A binder for this site has to cover greasy side chains while accommodating the polar and charged groups right beside them. The target, a DUF3343 domain-containing protein from Oceanirhabdus, presents isoleucine, valine and proline on a helix and nearby strands, mixed in with threonine, histidine, glutamate and arginine. The binder is a nanobody. Nothing here has been assayed: the structures and all effects on binding are a model's predictions.

Target sequence: MDKIYLITFKNTHDAIKGESIANKKNVKVRVMPTPTKITKSCGISLEMNHENMLILKEEIKKEKMNINNIYLIKNGEYISSEIDNI

Starting nanobody: EVQLVESGGGLVQPGGSLRLSCAASGYTNSNYDAGWYRQAPGKGREFVAAIISDGGTIYADSVKGRFTISRDNSKNTVYLQMNSLRAEDTAVYYCAAERYDDDSEPYWGQGTQVTVSS

Residues are numbered sequentially along each chain, without an antibody numbering scheme. Every mutation is in the binder, and each mutant is built from and compared with the reference, the best design so far.

## Gly56→Arg

Gly56, in the binder's CDR2 loop, only grazes target Ile16. Does Gly56→Arg help or hurt binding?

Result: It is predicted to help, and this mutant becomes the reference. Arg56 rests against Ile16, probably because its long hydrocarbon stem covers a surface that glycine cannot reach.

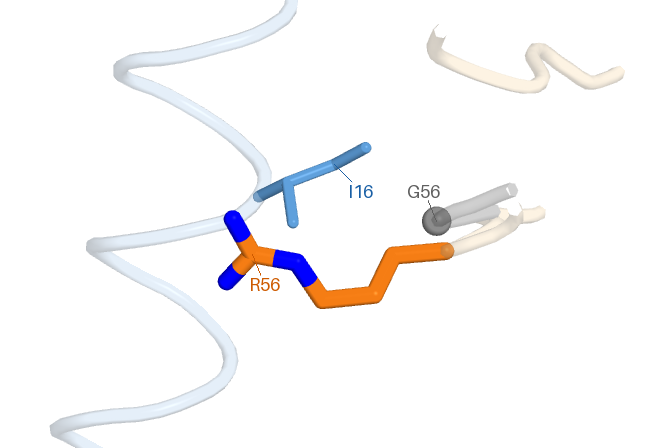
Gly56→Arg beside target Ile16, with the old side chain in gray, the new one in orange and target residues in blue. Each close-up shows one of several predicted models, with close polar atoms joined by dashes; the discussion ignores those that don't recur across predictions.

## Ala50→Thr, Ile52→Lys and Thr57→Asn

In CDR2, Ile52 lies against target His13 and Ile16, while Ala50 brushes target Thr12 and Thr57 skims target Ile16 and Glu19. Are Ala50→Thr, Ile52→Lys and Thr57→Asn together enhancing, neutral or detrimental?

Result: Strongly detrimental to predicted affinity. No reliable bound structure emerges. Crowding at 50 or a partly buried charge at 52 could be responsible, but the effects cannot be separated.

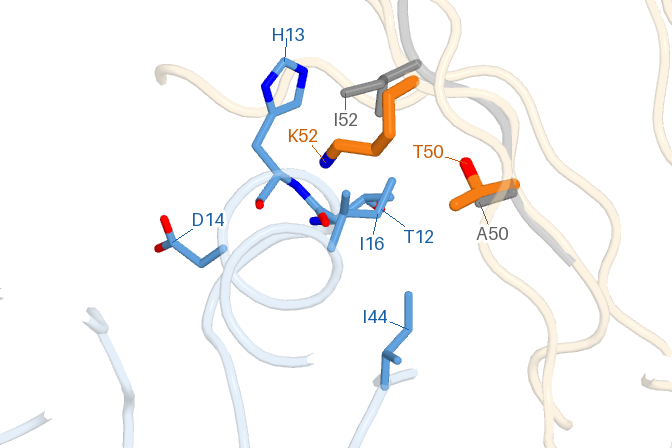
Ile52→Lys and Ala50→Thr, overlaid on the earlier pose near target Thr12, His13 and Ile16.

## Ile58→Trp

Ile58 of CDR2 nestles between the target's helix (Ala15, Ile16, Glu19) and strands (Val31, Ile44). Is the nanobody a worse binder after Ile58→Trp?

Result: Yes, it is predicted to bind far worse. The model cannot place it with confidence, plausibly because this mostly hydrophobic hollow has no room for an indole ring.

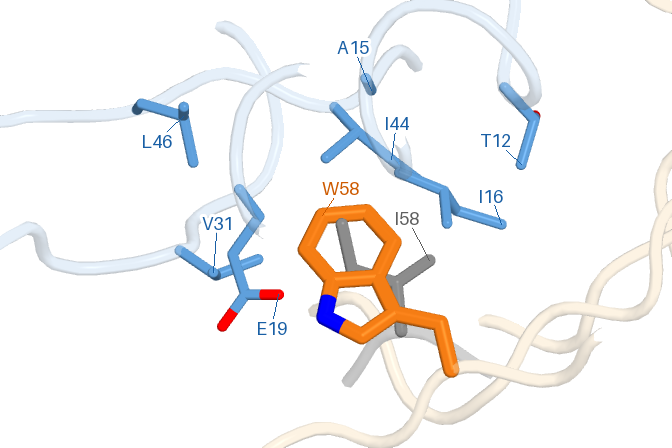
Ile58→Trp among target Ala15, Ile16, Glu19, Val31 and Ile44.

## Asp33→Asn

Asp33, in CDR1, hydrogen-bonds to target His13. Is binding worse or better with Asp33→Asn?

Result: Much worse in the prediction, with no dependable docking. Asparagine keeps aspartate's size and can still hydrogen-bond, which suggests that the negative charge matters.

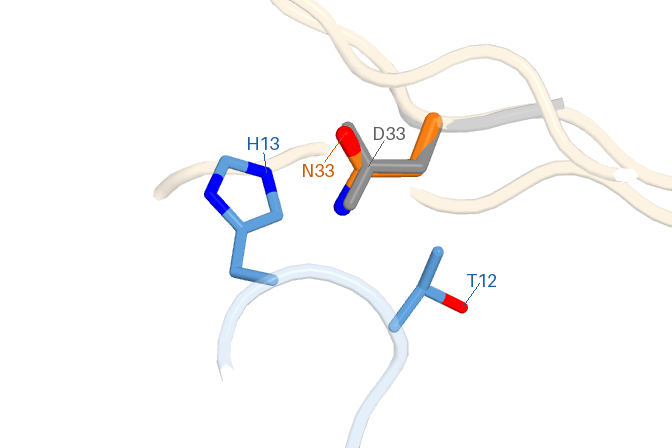
Asp33→Asn, superimposed on the earlier pose beside target Thr12 and His13.

## Asp33→Asn, Ile52→Leu and Ile58→Leu

Asp33 bonds to target His13, Ile52 covers His13 and Ile16, and Ile58 fills the hollow. Does combining Asp33→Asn, Ile52→Leu and Ile58→Leu hurt or help?

Result: It hurts predicted binding badly and leaves the complex uncertain. Asp33→Asn causes a large loss by itself, so we learn little about the leucines.

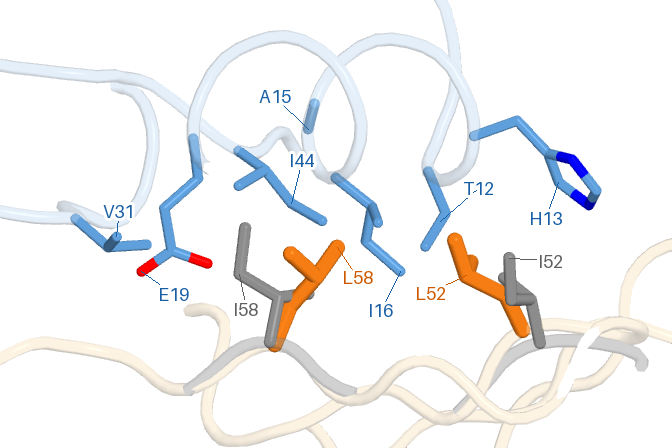
Ile58→Leu and Ile52→Leu, laid over the earlier pose with target His13, Ile16, Val31 and Ile44.

## Tyr100→Asp

Tyr100, in CDR3, leans on target His13. Is Tyr100→Asp enhancing, neutral or detrimental?

Result: Highly detrimental, according to the model, which finds no convincing arrangement of the pair. A likely reason is that a short carboxylate cannot replace the broad aromatic surface against the histidine.

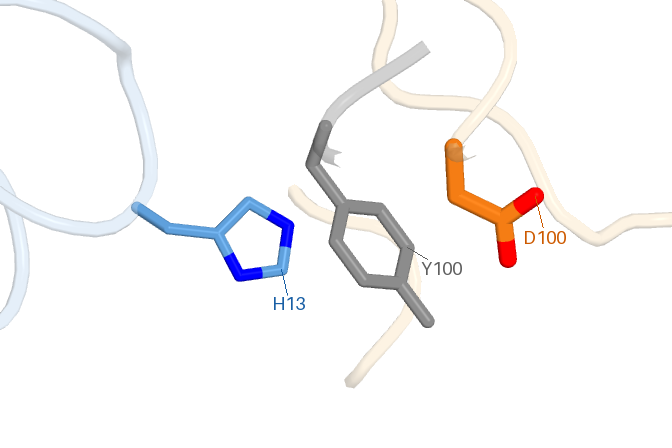
Tyr100→Asp, overlaid on the earlier pose next to target His13.

## Asp33→Ser

Asp33→Ser puts a small hydroxyl in place of the carboxylate that bonds to target His13. Does this mutant bind worse than the reference?

Result: Yes, its computed binding is far worse, and its position on the target is unresolved. As with asparagine, neutral polarity seems a poor substitute for the charge.

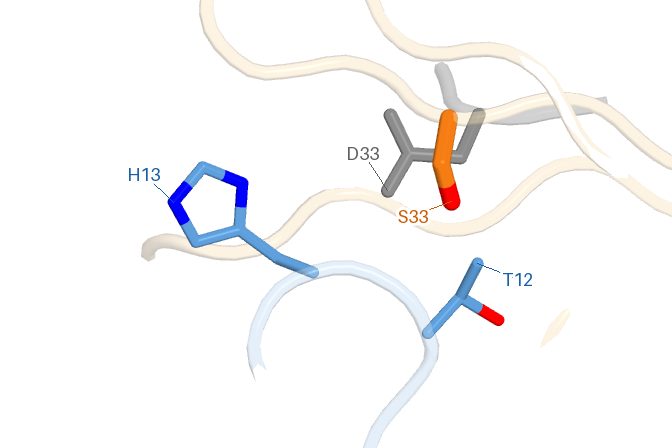
Asp33→Ser with target Thr12 and His13.

## Ile52→Phe, Ile58→Leu and Tyr100→Asp

Ile52 and Tyr100 both meet target His13, while Ile52 and Ile58 share target Ile16. Is binding worse or better with Ile52→Phe, Ile58→Leu and Tyr100→Asp?

Result: Predicted binding is much worse, without a trustworthy structure to inspect. Tyr100→Asp could account for that alone, so the other effects remain unknown.

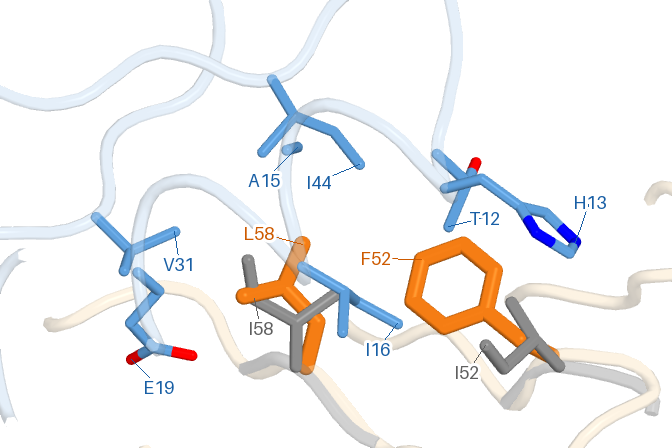
Ile58→Leu and Ile52→Phe, superimposed on the earlier pose near target His13, Ile16, Val31 and Ile44.

## Ile52→Ser

Ile52→Ser swaps the branched hydrocarbon on target His13 and Ile16 for a small polar group. Does it help or hurt?

Result: It helps in the model, and this mutant is the new reference. Ser52 hardly reaches Ile16, but contacts shift elsewhere. Binder Glu98 gains a hydrogen bond to the backbone of target Thr12, Asp33 settles against that threonine, and framework Phe47 meets target Val31.

Asp33 also gives up its bond to His13, and binder Tyr37 and Arg45 leave target Cys42. Removing bulk may let the nanobody seat itself in a way that outweighs those losses.

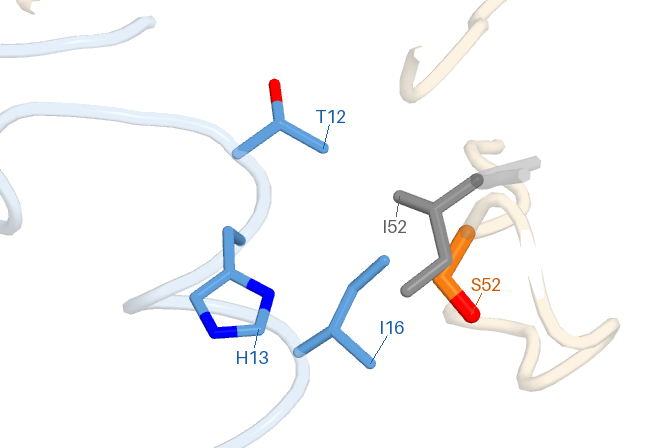
Ile52→Ser beside target Thr12, His13 and Ile16.

## Tyr59→His

Tyr59 of CDR2 makes only glancing contact with target Val31. Is Tyr59→His enhancing, neutral or detrimental?

Result: About neutral for predicted affinity, so the reference stays. His59 is just as marginal to the interface, which probably explains the indifference.

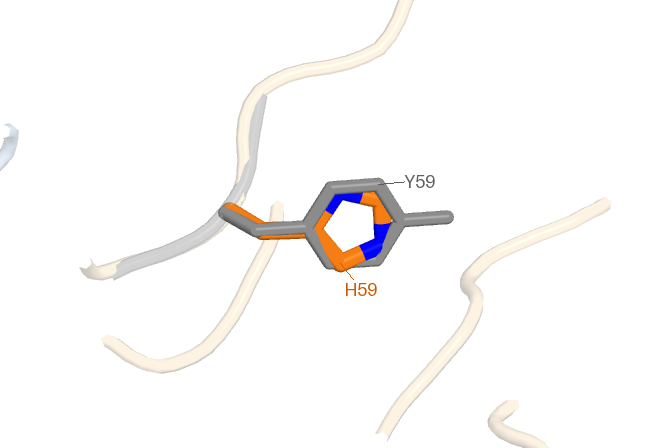
Tyr59→His, with no target residue near enough to be drawn.

## Ile58→Val

Ile58 touches target Ile16, Glu19, Val31 and Ile44, and Ile58→Val shortens it by one carbon. Does that make a worse binder?

Result: Yes, a far worse one by prediction. Val58 no longer reaches Ile44, and binder Arg56 comes off Ile16. Framework Asp61 loses both its salt bridge to target Arg30 and its backbone hydrogen bond with Val31. Underfilling the hollow appears to loosen the surrounding interface too.

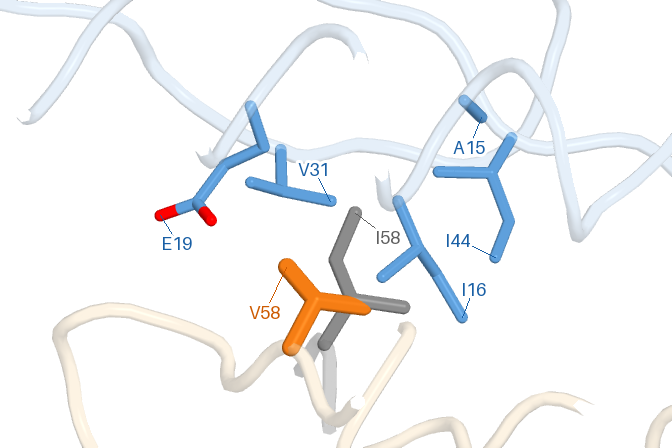
Ile58→Val amid target Ala15, Ile16, Glu19, Val31 and Ile44.

## Ser52→Asn, Tyr59→His and Asp101→Tyr

Ser52 grazes target Ile16, Tyr59 brushes target Val31, and Asp101 of CDR3 has no lasting contact. Is binding worse or better with Ser52→Asn, Tyr59→His and Asp101→Tyr?

Result: Better, as modelled, and all three pass into the reference. Asn52 now sits against Ile16, while His59 stays peripheral and Tyr101 finds no steady partner. The added packing is a plausible cause, but no mutant isolates it.

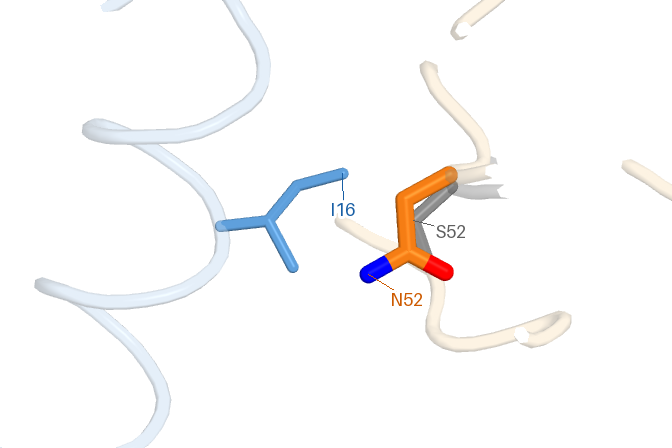
Ser52→Asn next to target Ile16.

## Asp33→Gln, Thr57→Ile and His59→Arg

Asp33 now rests on target Thr12, while Thr57 and His59 skim target Glu19 and Val31, respectively. Do Asp33→Gln, Thr57→Ile and His59→Arg hurt or help?

Result: Together they hurt predicted binding. Gln33 keeps Thr12, reaches target His13 and hydrogen-bonds to its backbone, while the other two remain marginal. These contacts do not explain the drop, though losing the charge at 33 may contribute.

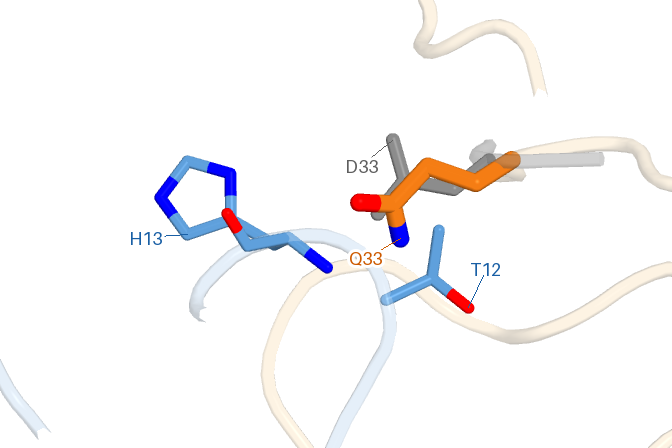
Asp33→Gln with target Thr12 and His13.

## Arg56→Ser, Ile58→Leu and Glu98→Leu

Arg56 covers target Ile16, Ile58 occupies the hollow, and Glu98 of CDR3 hydrogen-bonds to both the backbone and side chain of target Thr12. Is the combination of Arg56→Ser, Ile58→Leu and Glu98→Leu enhancing, neutral or detrimental?

Result: Severely detrimental in the calculation, which yields no credible complex. A leucine side chain cannot make glutamate's hydrogen bonds, and serine has little reach, but any of the three could contribute.

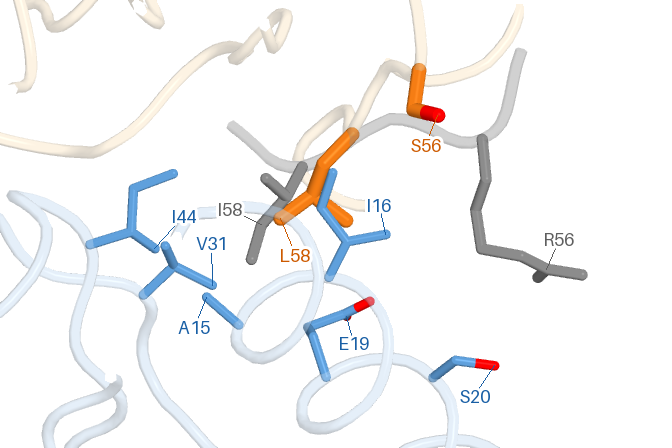
Ile58→Leu and Arg56→Ser near target Ile16, Glu19, Val31 and Ile44.

## Ala50→Leu

Ala50 lightly touches target Thr12, Ile16 and Ile44. Is the nanobody a worse binder after Ala50→Leu?

Result: Yes, it is expected to bind far worse, and its placement becomes unreliable. The space around alanine is probably too tight for a larger group, which would also fit the earlier mutant containing Thr50.

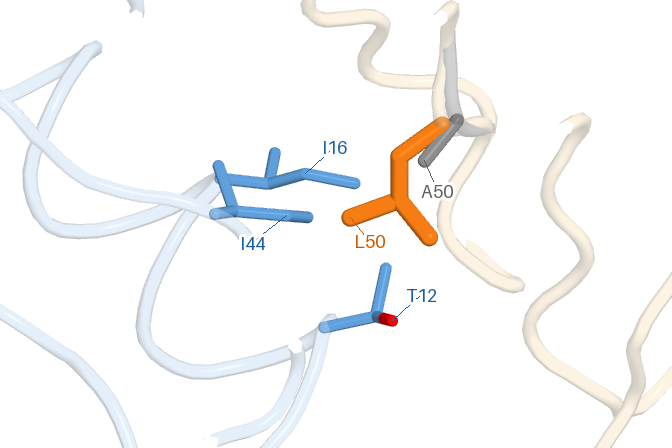
Ala50→Leu, laid over the earlier pose with target Thr12, Ile16 and Ile44.

## Ile58→Phe

Ile58→Phe brings a flat ring to where isoleucine meets target Ile16, Glu19, Val31 and Ile44. Is binding worse or better?

Result: Far worse by prediction, with no well-defined binding mode. As with tryptophan, hydrophobicity apparently cannot make up for a mismatched shape.

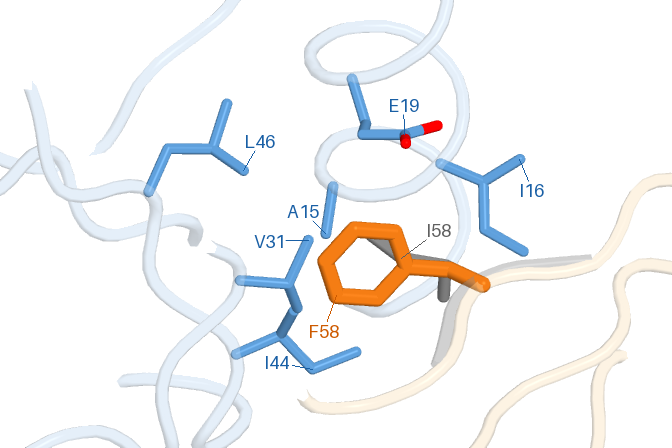
Ile58→Phe, overlaid on the earlier pose among target Ile16, Glu19, Val31 and Ile44.

## Arg56→Gly, Ile58→Leu and Tyr101→Asp

Arg56 lies on target Ile16, Ile58 sits in the hollow, and Tyr101 has no stable contact. Do Arg56→Gly, Ile58→Leu and Tyr101→Asp help or hurt?

Result: They hurt computed binding greatly. Leu58 keeps isoleucine's partners and adds target Ala15, and binder Trp108 meets target Cys42. Binder Asp61 gains a hydrogen bond to the backbone of target Val31 but loses its salt bridge with Arg30, and Gly56 scarcely reaches Ile16. The losses may outweigh the gains, though no single mutation can be blamed.

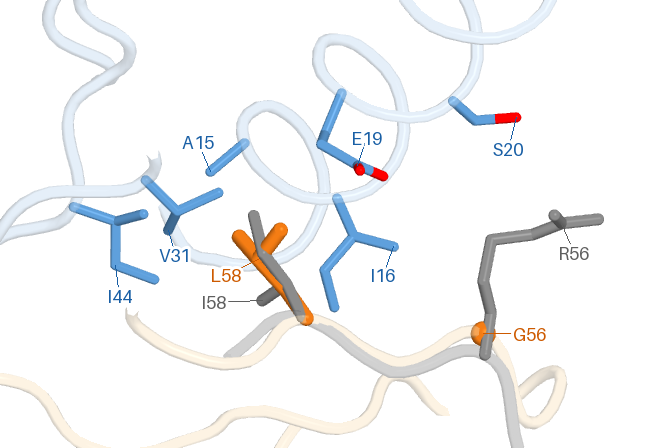
Ile58→Leu and Arg56→Gly beside target Ala15, Ile16, Val31 and Ile44.

## Asp33→Tyr

Asp33→Tyr replaces the small acid against target Thr12 with a large aromatic. Is it enhancing, neutral or detrimental?

Result: Strongly detrimental to modelled affinity. Tyr33 touches target Thr12 and His13, and binder Trp108 reaches target Cys42, but Ile58 trades target Ile44 for Ala15. Besides removing the charge, the ring may nudge Ile58 out of its seat.

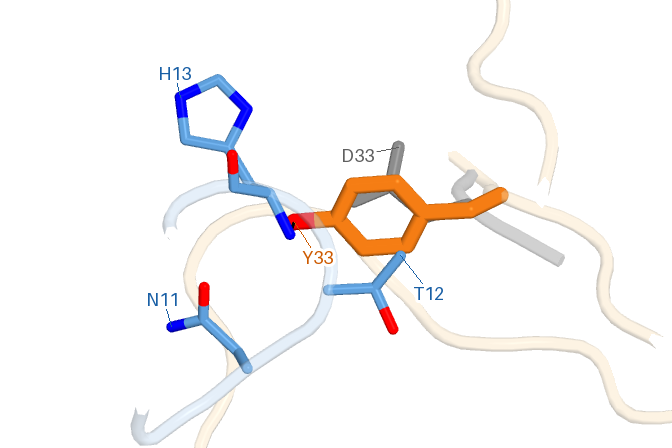
Asp33→Tyr near target Asn11, Thr12 and His13.

## Asp33→Asn in the current reference

Asp33 now lies against target Thr12 and has no bond to His13. Does Asp33→Asn make a worse binder in this setting?

Result: Yes, predicted binding is worse, though by a smaller margin than before. Asn33 keeps Thr12, Ile58 adds target Ala15, and binder Asp103 hydrogen-bonds to target Asn11. The contacts do not account for the decline, so charge is again the likeliest explanation.

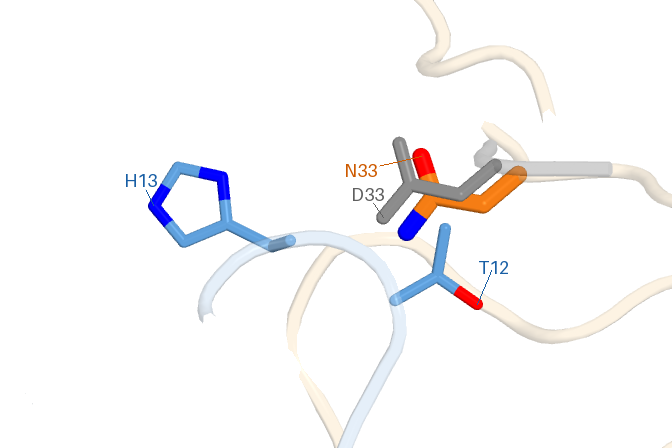
Asp33→Asn beside target Thr12 and His13.

## What this target wants

The best design is the reference carrying Ile52→Asn (by way of serine), Gly56→Arg, Tyr59→His and Asp101→Tyr. It is predicted to bind far better than the starting nanobody, and its interface is modelled with confidence.

Final sequence: EVQLVESGGGLVQPGGSLRLSCAASGYTNSNYDAGWYRQAPGKGREFVAAINSDGRTIHADSVKGRFTISRDNSKNTVYLQMNSLRAEDTAVYYCAAERYYDDSEPYWGQGTQVTVSS

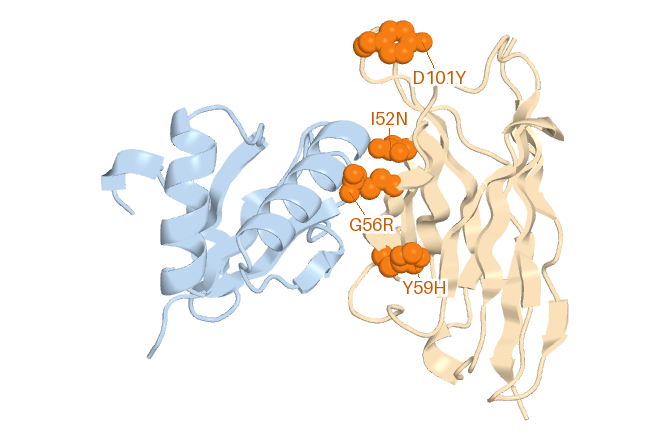
The final complex, with the target in pale blue, the binder in pale orange and side chains that differ from the start as orange spheres.

The predictions favor isoleucine at binder position 58, fitted among target Ile16, Glu19, Val31 and Ile44. Valine appears too small and aromatics too large, while leucine occurs only in combinations, all unfavorable. Nearby, they favor a small alanine at 50, a long arginine at 56 lying across target Ile16, and a compact polar residue at 52.

Around target Thr12 and His13, the model prefers aspartate at 33 to every neutral replacement tried, and tyrosine to aspartate at 100. Glu98 supplies hydrogen bonds there, though it is never tested alone. The unmutated framework completes the interface, with Glu46 on target Pro33, Phe47 on target Val31, Pro33 and Ile44, and Asp61 paired with target Arg30.

Position 59 accepts either tyrosine or histidine. The changes to avoid, by these predictions, are reshaping Ile58, enlarging Ala50, neutralizing Asp33 and exchanging the ring of Tyr100 for a small acid.